The surface this binder covers is a helical face of the toxin, where acidic side chains sit beside leucines, aromatic rings and a few basic groups. The target is Toxin ParE1/3/4 from Mesorhizobium, and the binder is an antibody Fv, with a heavy chain (H:) and a light chain (L:).

Target sequence: MAYKVTYRPLAVGDLDRIYDFIALDSAERAFSYVSRIRDHCDKLSEMPERGVPRDDLAPGVRTLSFERRVLIAYRVDHNAVRIVRVFYAGQDFPSEWVES
Starting binder, the first parent sequence: VH: EVQLQQSGPELVQPGASVKISCKTSGYTYTLNAIHWVKQSHGKSLEWIGGILTGIGETSYKQSFKDKATLTVDKSSSTAYMELNSLTSEDSAVYYCATTRVKYWGQGTLVTVSA VL: DILLTQSPAILSVSPGERVSFSCRASQSVKNFLHWFQQRINGSPRLLIEYANRLKSGIPSRFSGSGSGTDFTLTINSVESEDIADYYCQQLLSKPLTFGSGTKLEIK

Modelled complex:
């Protein structure tokens, strides 16, 4: 049974920030890159526990990397995967975990 | 949910300057990109420029490079556009909009008295 | 600068009719084209992003099609609340540009 993958408001904002940064040079590259990140996240529908458990960040959080530059943080609920944050290369982890 | 609240209407004399604000609310993280758009006579939409709020980098349509100045105050999550040397041709509604022009402010009417 | 030409300037239709709005670009914008609705005294409202992606919360009677230089916005059954101006906007290259708009009137 496939899990439903959803994106929380802060994760949507994180993706928008990645888009805007890349779109400084190329809207096409920005669109493609963010699309590939979303495709990578969507694969969690079939493999929801693929990511590394990161209870050190927050209870129940898992992370999944994308091309060594993006760290996707998510939670698994009954039949659902919720993408909570998406961090881009050079970002420090927040001193306190914040999600929506 | 992103809400953009712009400053109120301005009635100004020719030759003056005006500074319009655009404050995001409902955000708990860094503003992304803010774009500014002019709408003349209720129909024409014209992109003025944009600013990356995290680093302050700007991009302008060539015709607005000497007219508009875009800035941001990160501490208040507020973007600004200053219009200088106003003429009647600058009378318009000015909008701010977010990333990919997805969410729009309510508009700020600027009227330059003849 | 990429010119967006919208035609016609005014569409006048009866309630329930299907209506289509045309936007033609002076050079390819690929799928980097958005459609906006602006009601009288209102701000622009995004309807369709990237040529054919319906924005969440927009009624399903709206749809978009096309790529490259020729784009169409369609309302499959016009309602009175659809009275507005409609604009296309390209976001492939700077400066970002908008069409001149098409006004929808209900007979």
């Amino acid at each position: 049974m496939a899990y439903k993958v959803t994106y929380r408001p802060l994760a949507v904002g994180d993706l928008d920030r990645i888009y805007d940064f890349i779109a400084l040079d190329s809207a096409e590259r920005a669109f493609s890159y963010v699309s590939r990140i979303r495709d990578h996240c969507d694969k969690l529908s079939e493999m929801p526990e693929r990511g590394v458990p990161r209870d050190d960040l927050a209870p129940g959080v898992r992370t999944l990397s994308f091309e060594r530059r993006v760290l996707i943080a998510y939670r698994v609920d009954h039949n659902a995967v919720r993408i909570v944050r998406v961090f881009y290369a050079g970002q420090d982890f927040p001193s306190e975990w914040v999600e929506s | 949910e992103v809400q953009l609240q712009q400053s109120g209407p301005e009635l100004v004399q020719p030759g003056a300057s005006v500074k319009i604000s655009c404050k995001t609310s409902g955000y708990t993280y860094t503003l992304n990109a803010i774009h500014w758009v002019k709408q003349s006579h209720g129909k024409s939409l014209e992109w003025i420029g944009g600013i990356l709020t995290g680093i302050g980098e700007t991009s302008y349509k060539q015709s607005f490079k000497d007219k508009a100045t875009l800035t941001v105050d990160k501490s208040s999550s507020t973007a600004y556009m200053e219009l200088n040397s106003l003429t009647s041709e600058d009378s318009a509604v000015y909008y701010c909009a977010t990333t990919r022009v997805k969410y729009w402010g309510q508009g700020t009417l600027v009227t330059v008295s003849a | 600068d990429i010119l967006l030409t919208q035609s016609p300037a005014i569409l006048s239709v009866s309630p329930g009719e299907r209506v289509s709005f045309s936007c033609r670009a002076s050079q390819s914008v690929k799928n980097f084209l958005h459609w906006f609705q602006q009601r009288i005294n209102g701000s622009p409202r995004l309807l369709i992003e990237y040529a054919n992606r319906l924005k969440s919360g927009i009624p399903s009677r709206f749809s978009g099609s096309g790529s490259g230089t020729d784009f169409t916005l369609t309302i499959n059954s016009v309602e009175s609340e659809d009275i507005a101006d409609y604009y296309c906007q390209q976001l492939l290259s700077k400066p970002l540009t908008f069409g001149s708009g098409t006004k929808l009137e209900i007979k």

Numbering runs sequentially along each chain as shown. Nothing here is measured in a lab: the complexes are modelled, and each effect is called from how a structure prediction model scores the interface. In the starting model, the heavy chain lies over target residues Leu10, Gly13, Asp16, Arg17, Asp20 and Leu24, with H:Arg100 forming a salt bridge to Asp16. The light chain covers target Tyr19, Ala27, Glu28 and Phe31, with L:Lys30 forming a salt bridge to Glu28.

What does L:Y50H, in CDR-L2, do to the parent sequence? Predicted affinity is lower, so the parent stays as it is. L:Tyr50 hydrogen-bonds to target Tyr19 and packs against target Phe31. The histidine variant gives no reliable pose, so its contacts can't be read. One possible reason is that histidine's smaller, more polar ring fills less of the space beside Phe31.

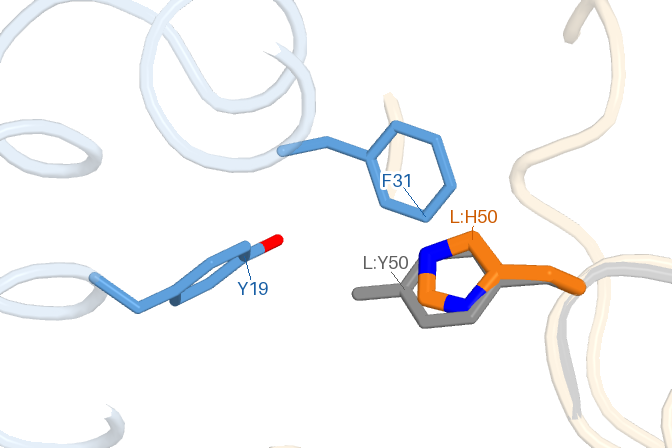
Close-up of L:Y50H laid onto the earlier design's pose, with the old side chain gray, the new one orange, and target Tyr19 and Phe31 blue. Only one of the repeated predictions is pictured each time, with dashes for its possible hydrogen bonds; the text follows the consensus of the predictions, so the two can differ.

Does trimming one methyl group from CDR-H3, by H:T99S, matter? The mutant is predicted to bind more tightly, and it becomes the parent sequence. H:Thr99 packs on target Asp16 and Asp20 and hydrogen-bonds to Asp20. H:Ser99 keeps the hydrogen bond but not the packing, while H:Lys102 gains a salt bridge with Asp16. Perhaps the smaller serine makes it easier for the lysine to reach that acid.

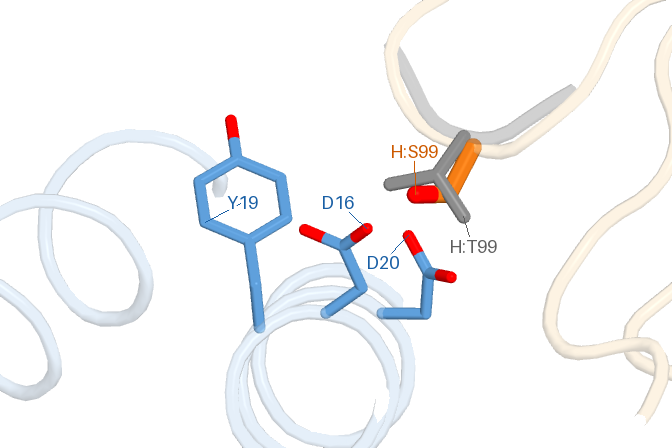
Close-up of H:T99S with target Asp16, Tyr19 and Asp20.

How does the parent sequence respond to H:T28V, in CDR-H1? The mutation is predicted to be neutral, and the parent is kept. H:Thr28 only grazes target Leu10, and H:Val28 has no lasting contact with the target. The two side chains are also close in size, so little change is unsurprising.

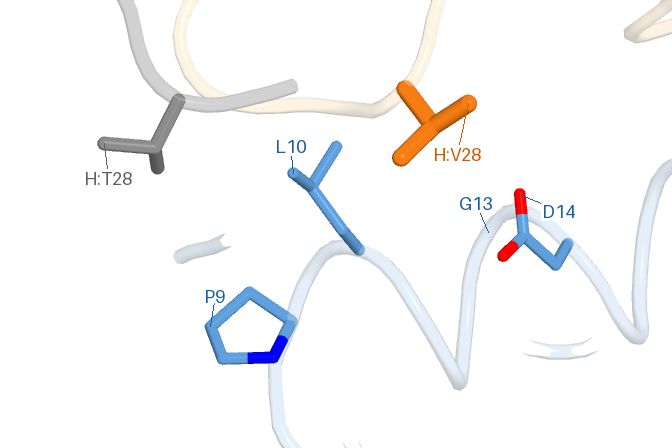
Close-up of H:T28V, with the old binder laid onto the new pose, and target Pro9, Leu10, Gly13 and Asp14.

What if two side chains are lengthened or swapped together, H:N32Q in CDR-H1 + L:K55R in CDR-L2? The pair is predicted to be deleterious and isn't carried forward. H:Asn32 packs on target Asp16 and Arg17 and hydrogen-bonds to Arg17; H:Gln32 only packs on Arg17. The hydrogen bond from H:Ser99 to Asp20 also disappears. Position L:55 has no steady target contact before or after. The lost contacts may reflect glutamine's extra length, but this trial doesn't separate the two mutations.

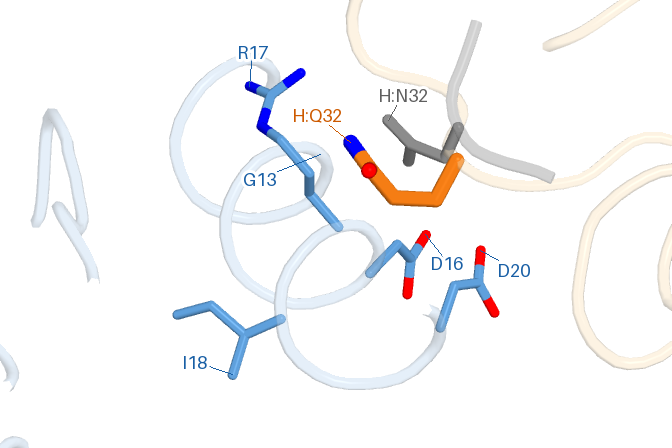
Close-up of H:N32Q with target Gly13, Asp16, Arg17, Ile18 and Asp20.

Can a polar side chain stand in for a greasy one in CDR-H2, as in H:L52Q? Predicted affinity is lower, and the parent sequence remains. H:Leu52 packs on target Asp20 and Leu24. H:Gln52 packs on Phe21 and Leu24 and hydrogen-bonds to the backbone of Phe21. H:Ser59 and L:Lys94 also pick up contacts at Leu24, but H:Ala33 loses its backbone hydrogen bond to Asp20, and H:Glu57 no longer packs on Leu24. A likely reason is that a polar amide suits Leu24 less well than leucine does.

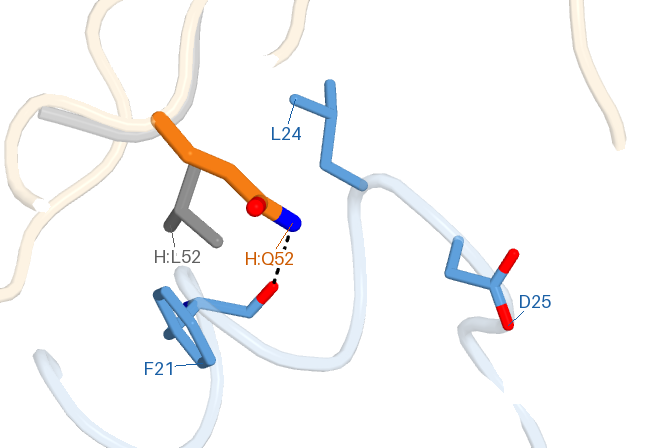
Close-up of H:L52Q, with the old binder laid onto the new pose, and target Phe21, Leu24 and Asp25.

What follows from shortening a hydrophobic side chain in CDR-L3, by L:L92V? The mutant is predicted to bind much more weakly, and the parent is unchanged. L:Leu92 packs on target Glu28, but the valine variant has no pose clear enough to interpret. Valine is smaller, yet that one contact hardly explains so large a drop.

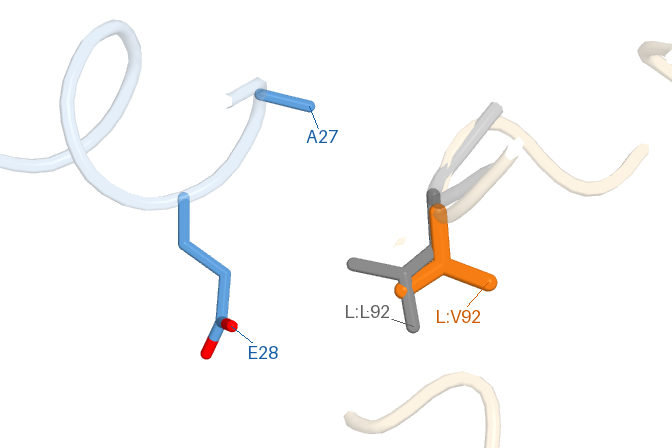
Close-up of L:L92V laid onto the earlier design's pose, with target Ala27 and Glu28.

Would a larger aromatic group do the same job in CDR-L1, as in L:F32W? It is predicted to be strongly deleterious, so the parent sequence stands. L:Phe32 packs on target Ala27, Glu28 and Phe31. No dependable pose emerges for L:Trp32; its extra bulk may not fit among these residues.

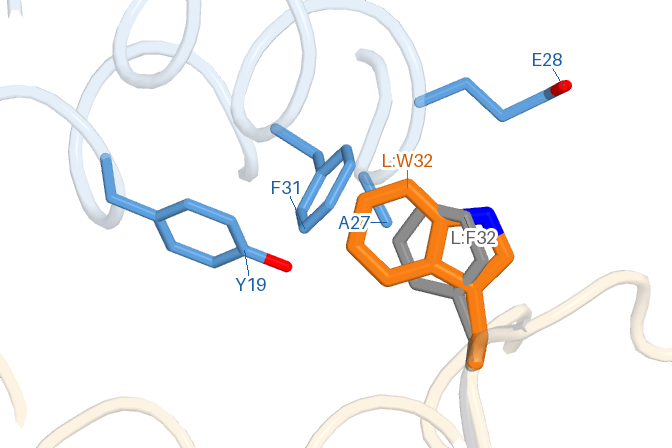
Close-up of L:F32W laid onto the earlier design's pose, with target Tyr19, Ala27, Glu28 and Phe31.

What is the effect of H:R100V in CDR-H3 + L:L92H in CDR-L3? Predicted affinity is lower, and neither mutation is kept. H:Arg100 forms a salt bridge with target Asp16 and packs on Tyr19; H:Val100 packs on Tyr19 and Asp20. L:Leu92 packs on Glu28, whereas L:His92 just brushes Ala27 and Glu28. The binder also shifts, exchanging several heavy-chain contacts around Asp20 and Leu24. Valine has no charge to offer Asp16, which probably contributes, though the pair can't be untangled.

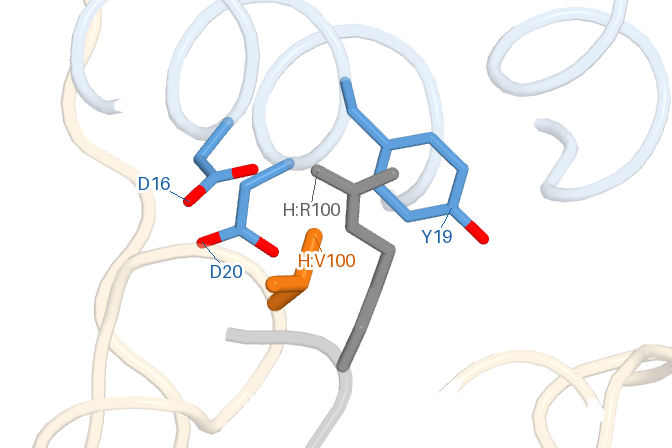
Close-up of H:R100V with target Asp16, Tyr19 and Asp20.

Is there room for a slightly larger side chain in CDR-H1, as in H:A33V? The mutant is predicted to bind far more weakly, and the parent remains. H:Ala33 packs on target Asp20 and makes a backbone hydrogen bond to it. H:Val33 packs on both Asp20 and Leu24, but that hydrogen bond is gone. The pose moves, and H:Leu52 and H:Glu57 lose packing on Asp20 and Leu24 respectively. The added bulk plausibly pushes the neighboring contacts out of place.

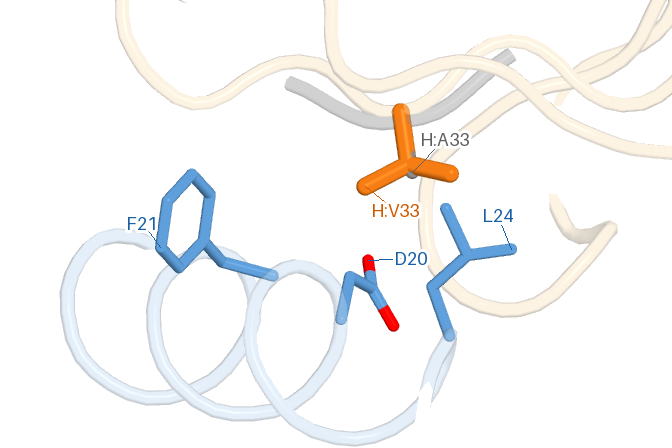
Close-up of H:A33V, with the old binder laid onto the new pose, and target Asp20, Phe21 and Leu24.

What does an aromatic ring do at the next CDR-L1 position, through L:N31F? The mutation is predicted to be beneficial and joins the parent sequence. L:Asn31 lightly touches target Phe31; L:Phe31 packs on it, a natural match between two aromatic side chains. H:Ile55 also gains packing on target Phe21, although the backbone hydrogen bond from H:Ala33 to Asp20 is lost.

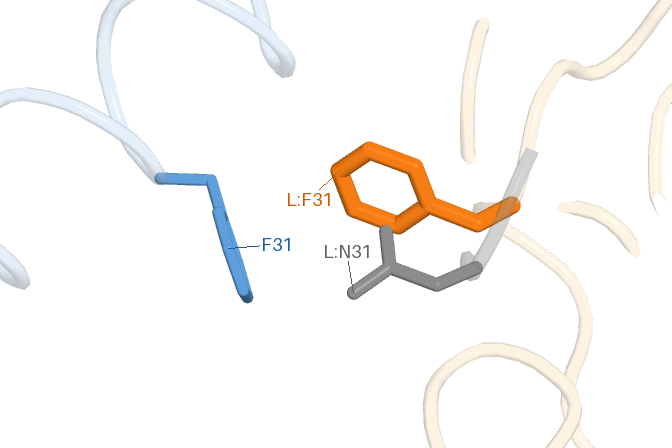
Close-up of L:N31F with target Phe31.

Can that new ring become aliphatic while CDR-L3 takes on an aromatic one, L:F31I + L:L92Y? The pair is predicted to bind much more weakly, and the parent sequence stays. L:Ile31 still packs on target Phe31, and position L:92 makes only slight contact with Ala27 either way. Elsewhere, H:Asn32 loses its hydrogen bond to the backbone of Gly13, and H:Lys102 loses its salt bridge with Asp16. Isoleucine can't offer ring-to-ring contact, but the local contacts don't account for the size of the drop or show which mutation causes it.

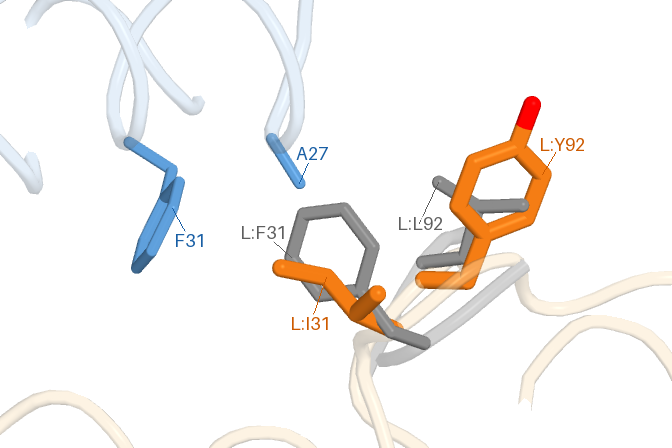
Close-up of L:F31I + L:L92Y with target Ala27 and Phe31.

How does the heavy chain fare with H:N32T in CDR-H1 + H:L52N in CDR-H2? Predicted affinity is lower, and the parent is retained. H:Asn32 hydrogen-bonds to Arg17 and to the backbone of Gly13, and packs on Arg17. H:Thr32 keeps the packing but hydrogen-bonds to Asp20 instead. H:Leu52 packs on Asp20 and Leu24, H:Asn52 on Leu24 alone, and H:Ser99 no longer packs on Asp16. Asparagine's smaller, polar side chain is probably a poorer partner for Leu24, but the two mutations' shares are unknown.

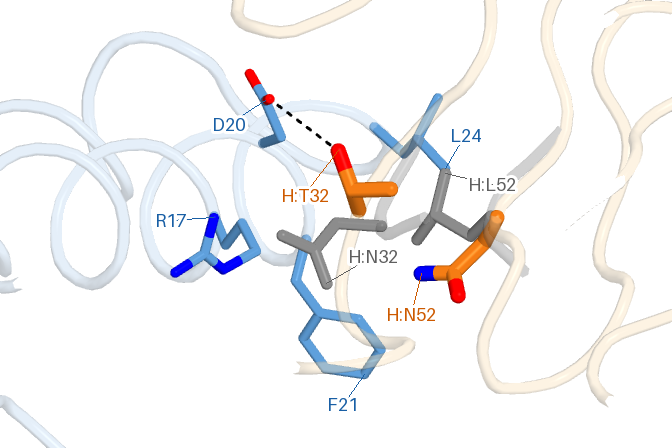
Close-up of H:N32T + H:L52N, with the old binder laid onto the new pose, and target Arg17, Asp20, Phe21 and Leu24.

Does one added hydroxyl matter in L:F32Y, in CDR-L1? It is predicted to be strongly deleterious, leaving the parent sequence in place. L:Phe32 packs on target Ala27, Glu28 and Phe31, while L:Tyr32 keeps only the last two. L:Leu92 gains packing on Glu28, and H:Ile55 loses its packing on Phe21. The polar hydroxyl may be unwelcome near Ala27, though these modest changes don't fully explain the result.

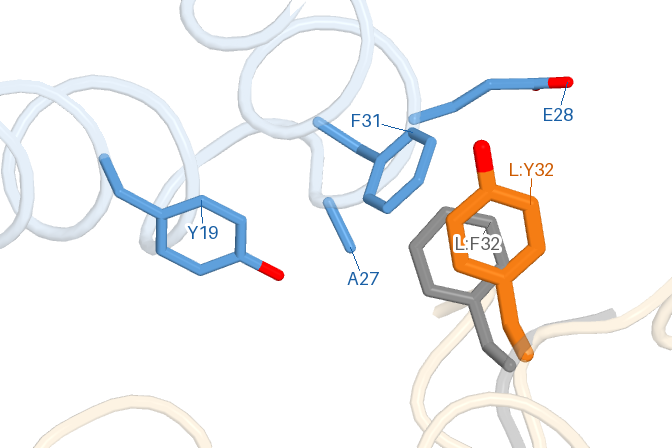
Close-up of L:F32Y with target Tyr19, Ala27, Glu28 and Phe31.

What comes of adding a negative charge in CDR-H1 and a large ring in CDR-L3, H:N32E + L:L91W? Predicted affinity is far lower, and the parent is kept. H:Glu32 gains a salt bridge with target Arg17 but gives up asparagine's hydrogen bonds to Arg17 and the Gly13 backbone. L:Trp91 packs on Ala23, where L:Leu91 only skims Tyr19 and Ala27. The pose shifts, and H:Ser99 loses its contacts with Asp16 and Asp20. The new glutamate may be repelled by those acids, but the tryptophan could equally be to blame.

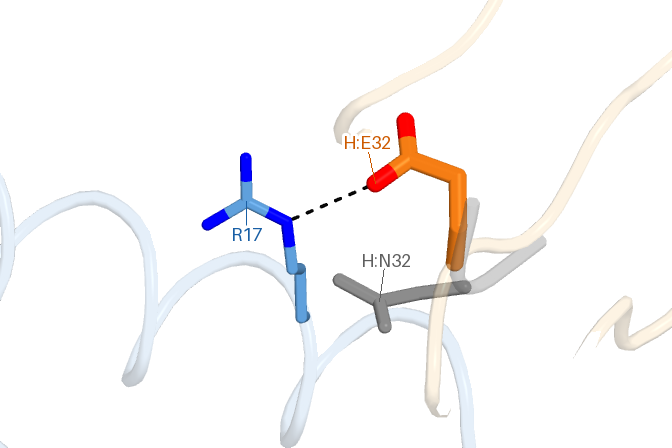
Close-up of H:N32E, with the old binder laid onto the new pose, and target Arg17.

And H:G54D in CDR-H2 + L:K94F in CDR-L3? Together they are predicted to bind more tightly, and both enter the parent sequence. H:Gly54 has no steady target contact; H:Asp54 packs on target Arg17 and forms a salt bridge with it, pairing opposite charges. L:Lys94 barely meets Leu24, and L:Phe94 makes only light contact with Ala23 and Leu24. The aspartate has the clearer new contact, but the gain belongs to the pair.

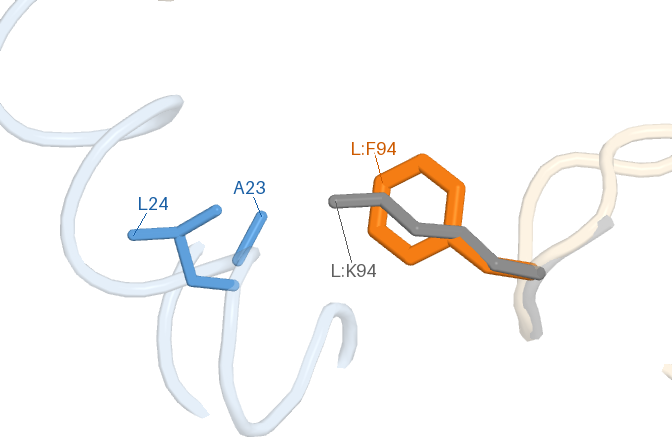
Close-up of L:K94F with target Ala23 and Leu24.

The best design overall is this last parent sequence, which carries H:T99S, L:N31F, H:G54D and L:K94F. It is predicted to bind far more tightly than the starting binder.

Best design: VH: EVQLQQSGPELVQPGASVKISCKTSGYTYTLNAIHWVKQSHGKSLEWIGGILTDIGETSYKQSFKDKATLTVDKSSSTAYMELNSLTSEDSAVYYCATSRVKYWGQGTLVTVSA VL: DILLTQSPAILSVSPGERVSFSCRASQSVKFFLHWFQQRINGSPRLLIEYANRLKSGIPSRFSGSGSGTDFTLTINSVESEDIADYYCQQLLSFPLTFGSGTKLEIK

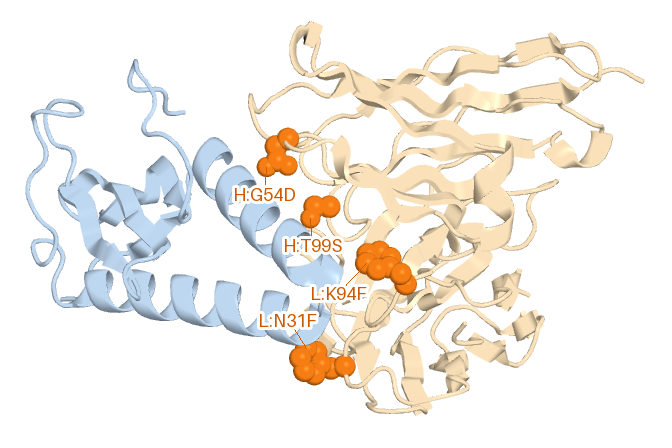
The whole final complex, with the target pale blue, the binder pale orange, and the side chains that differ from the start shown as orange spheres.

What does this target want from a binder? At its acidic patch, Asp16 and Asp20, the predictions favor positive charge from H:Arg100 and H:Lys102, with a small hydroxyl side chain at H:99 and nothing bulkier than alanine at H:33. At Arg17, they favor asparagine at H:32, since glutamine, threonine and glutamate all accompany losses, though always alongside a second mutation. An acid at H:54 looks useful there, with the same caution because L:K94F arrives with it. Leu24 calls for a hydrophobic side chain at H:52: glutamine alone does worse, and asparagine does so in a pair. Around Ala27, Glu28 and Phe31, the predictions favor phenylalanine at both L:31 and L:32. At L:32, neither a larger ring nor an added hydroxyl is tolerated. Tyrosine at L:50 is preferred to histidine, and leucine at L:92 to valine; histidine and tyrosine at L:92 also fare badly, but only in pairs. The things to avoid, then, are added bulk at H:33 and L:32, polar replacements at H:52, and loss of positive charge facing Asp16, this last seen only in a pair.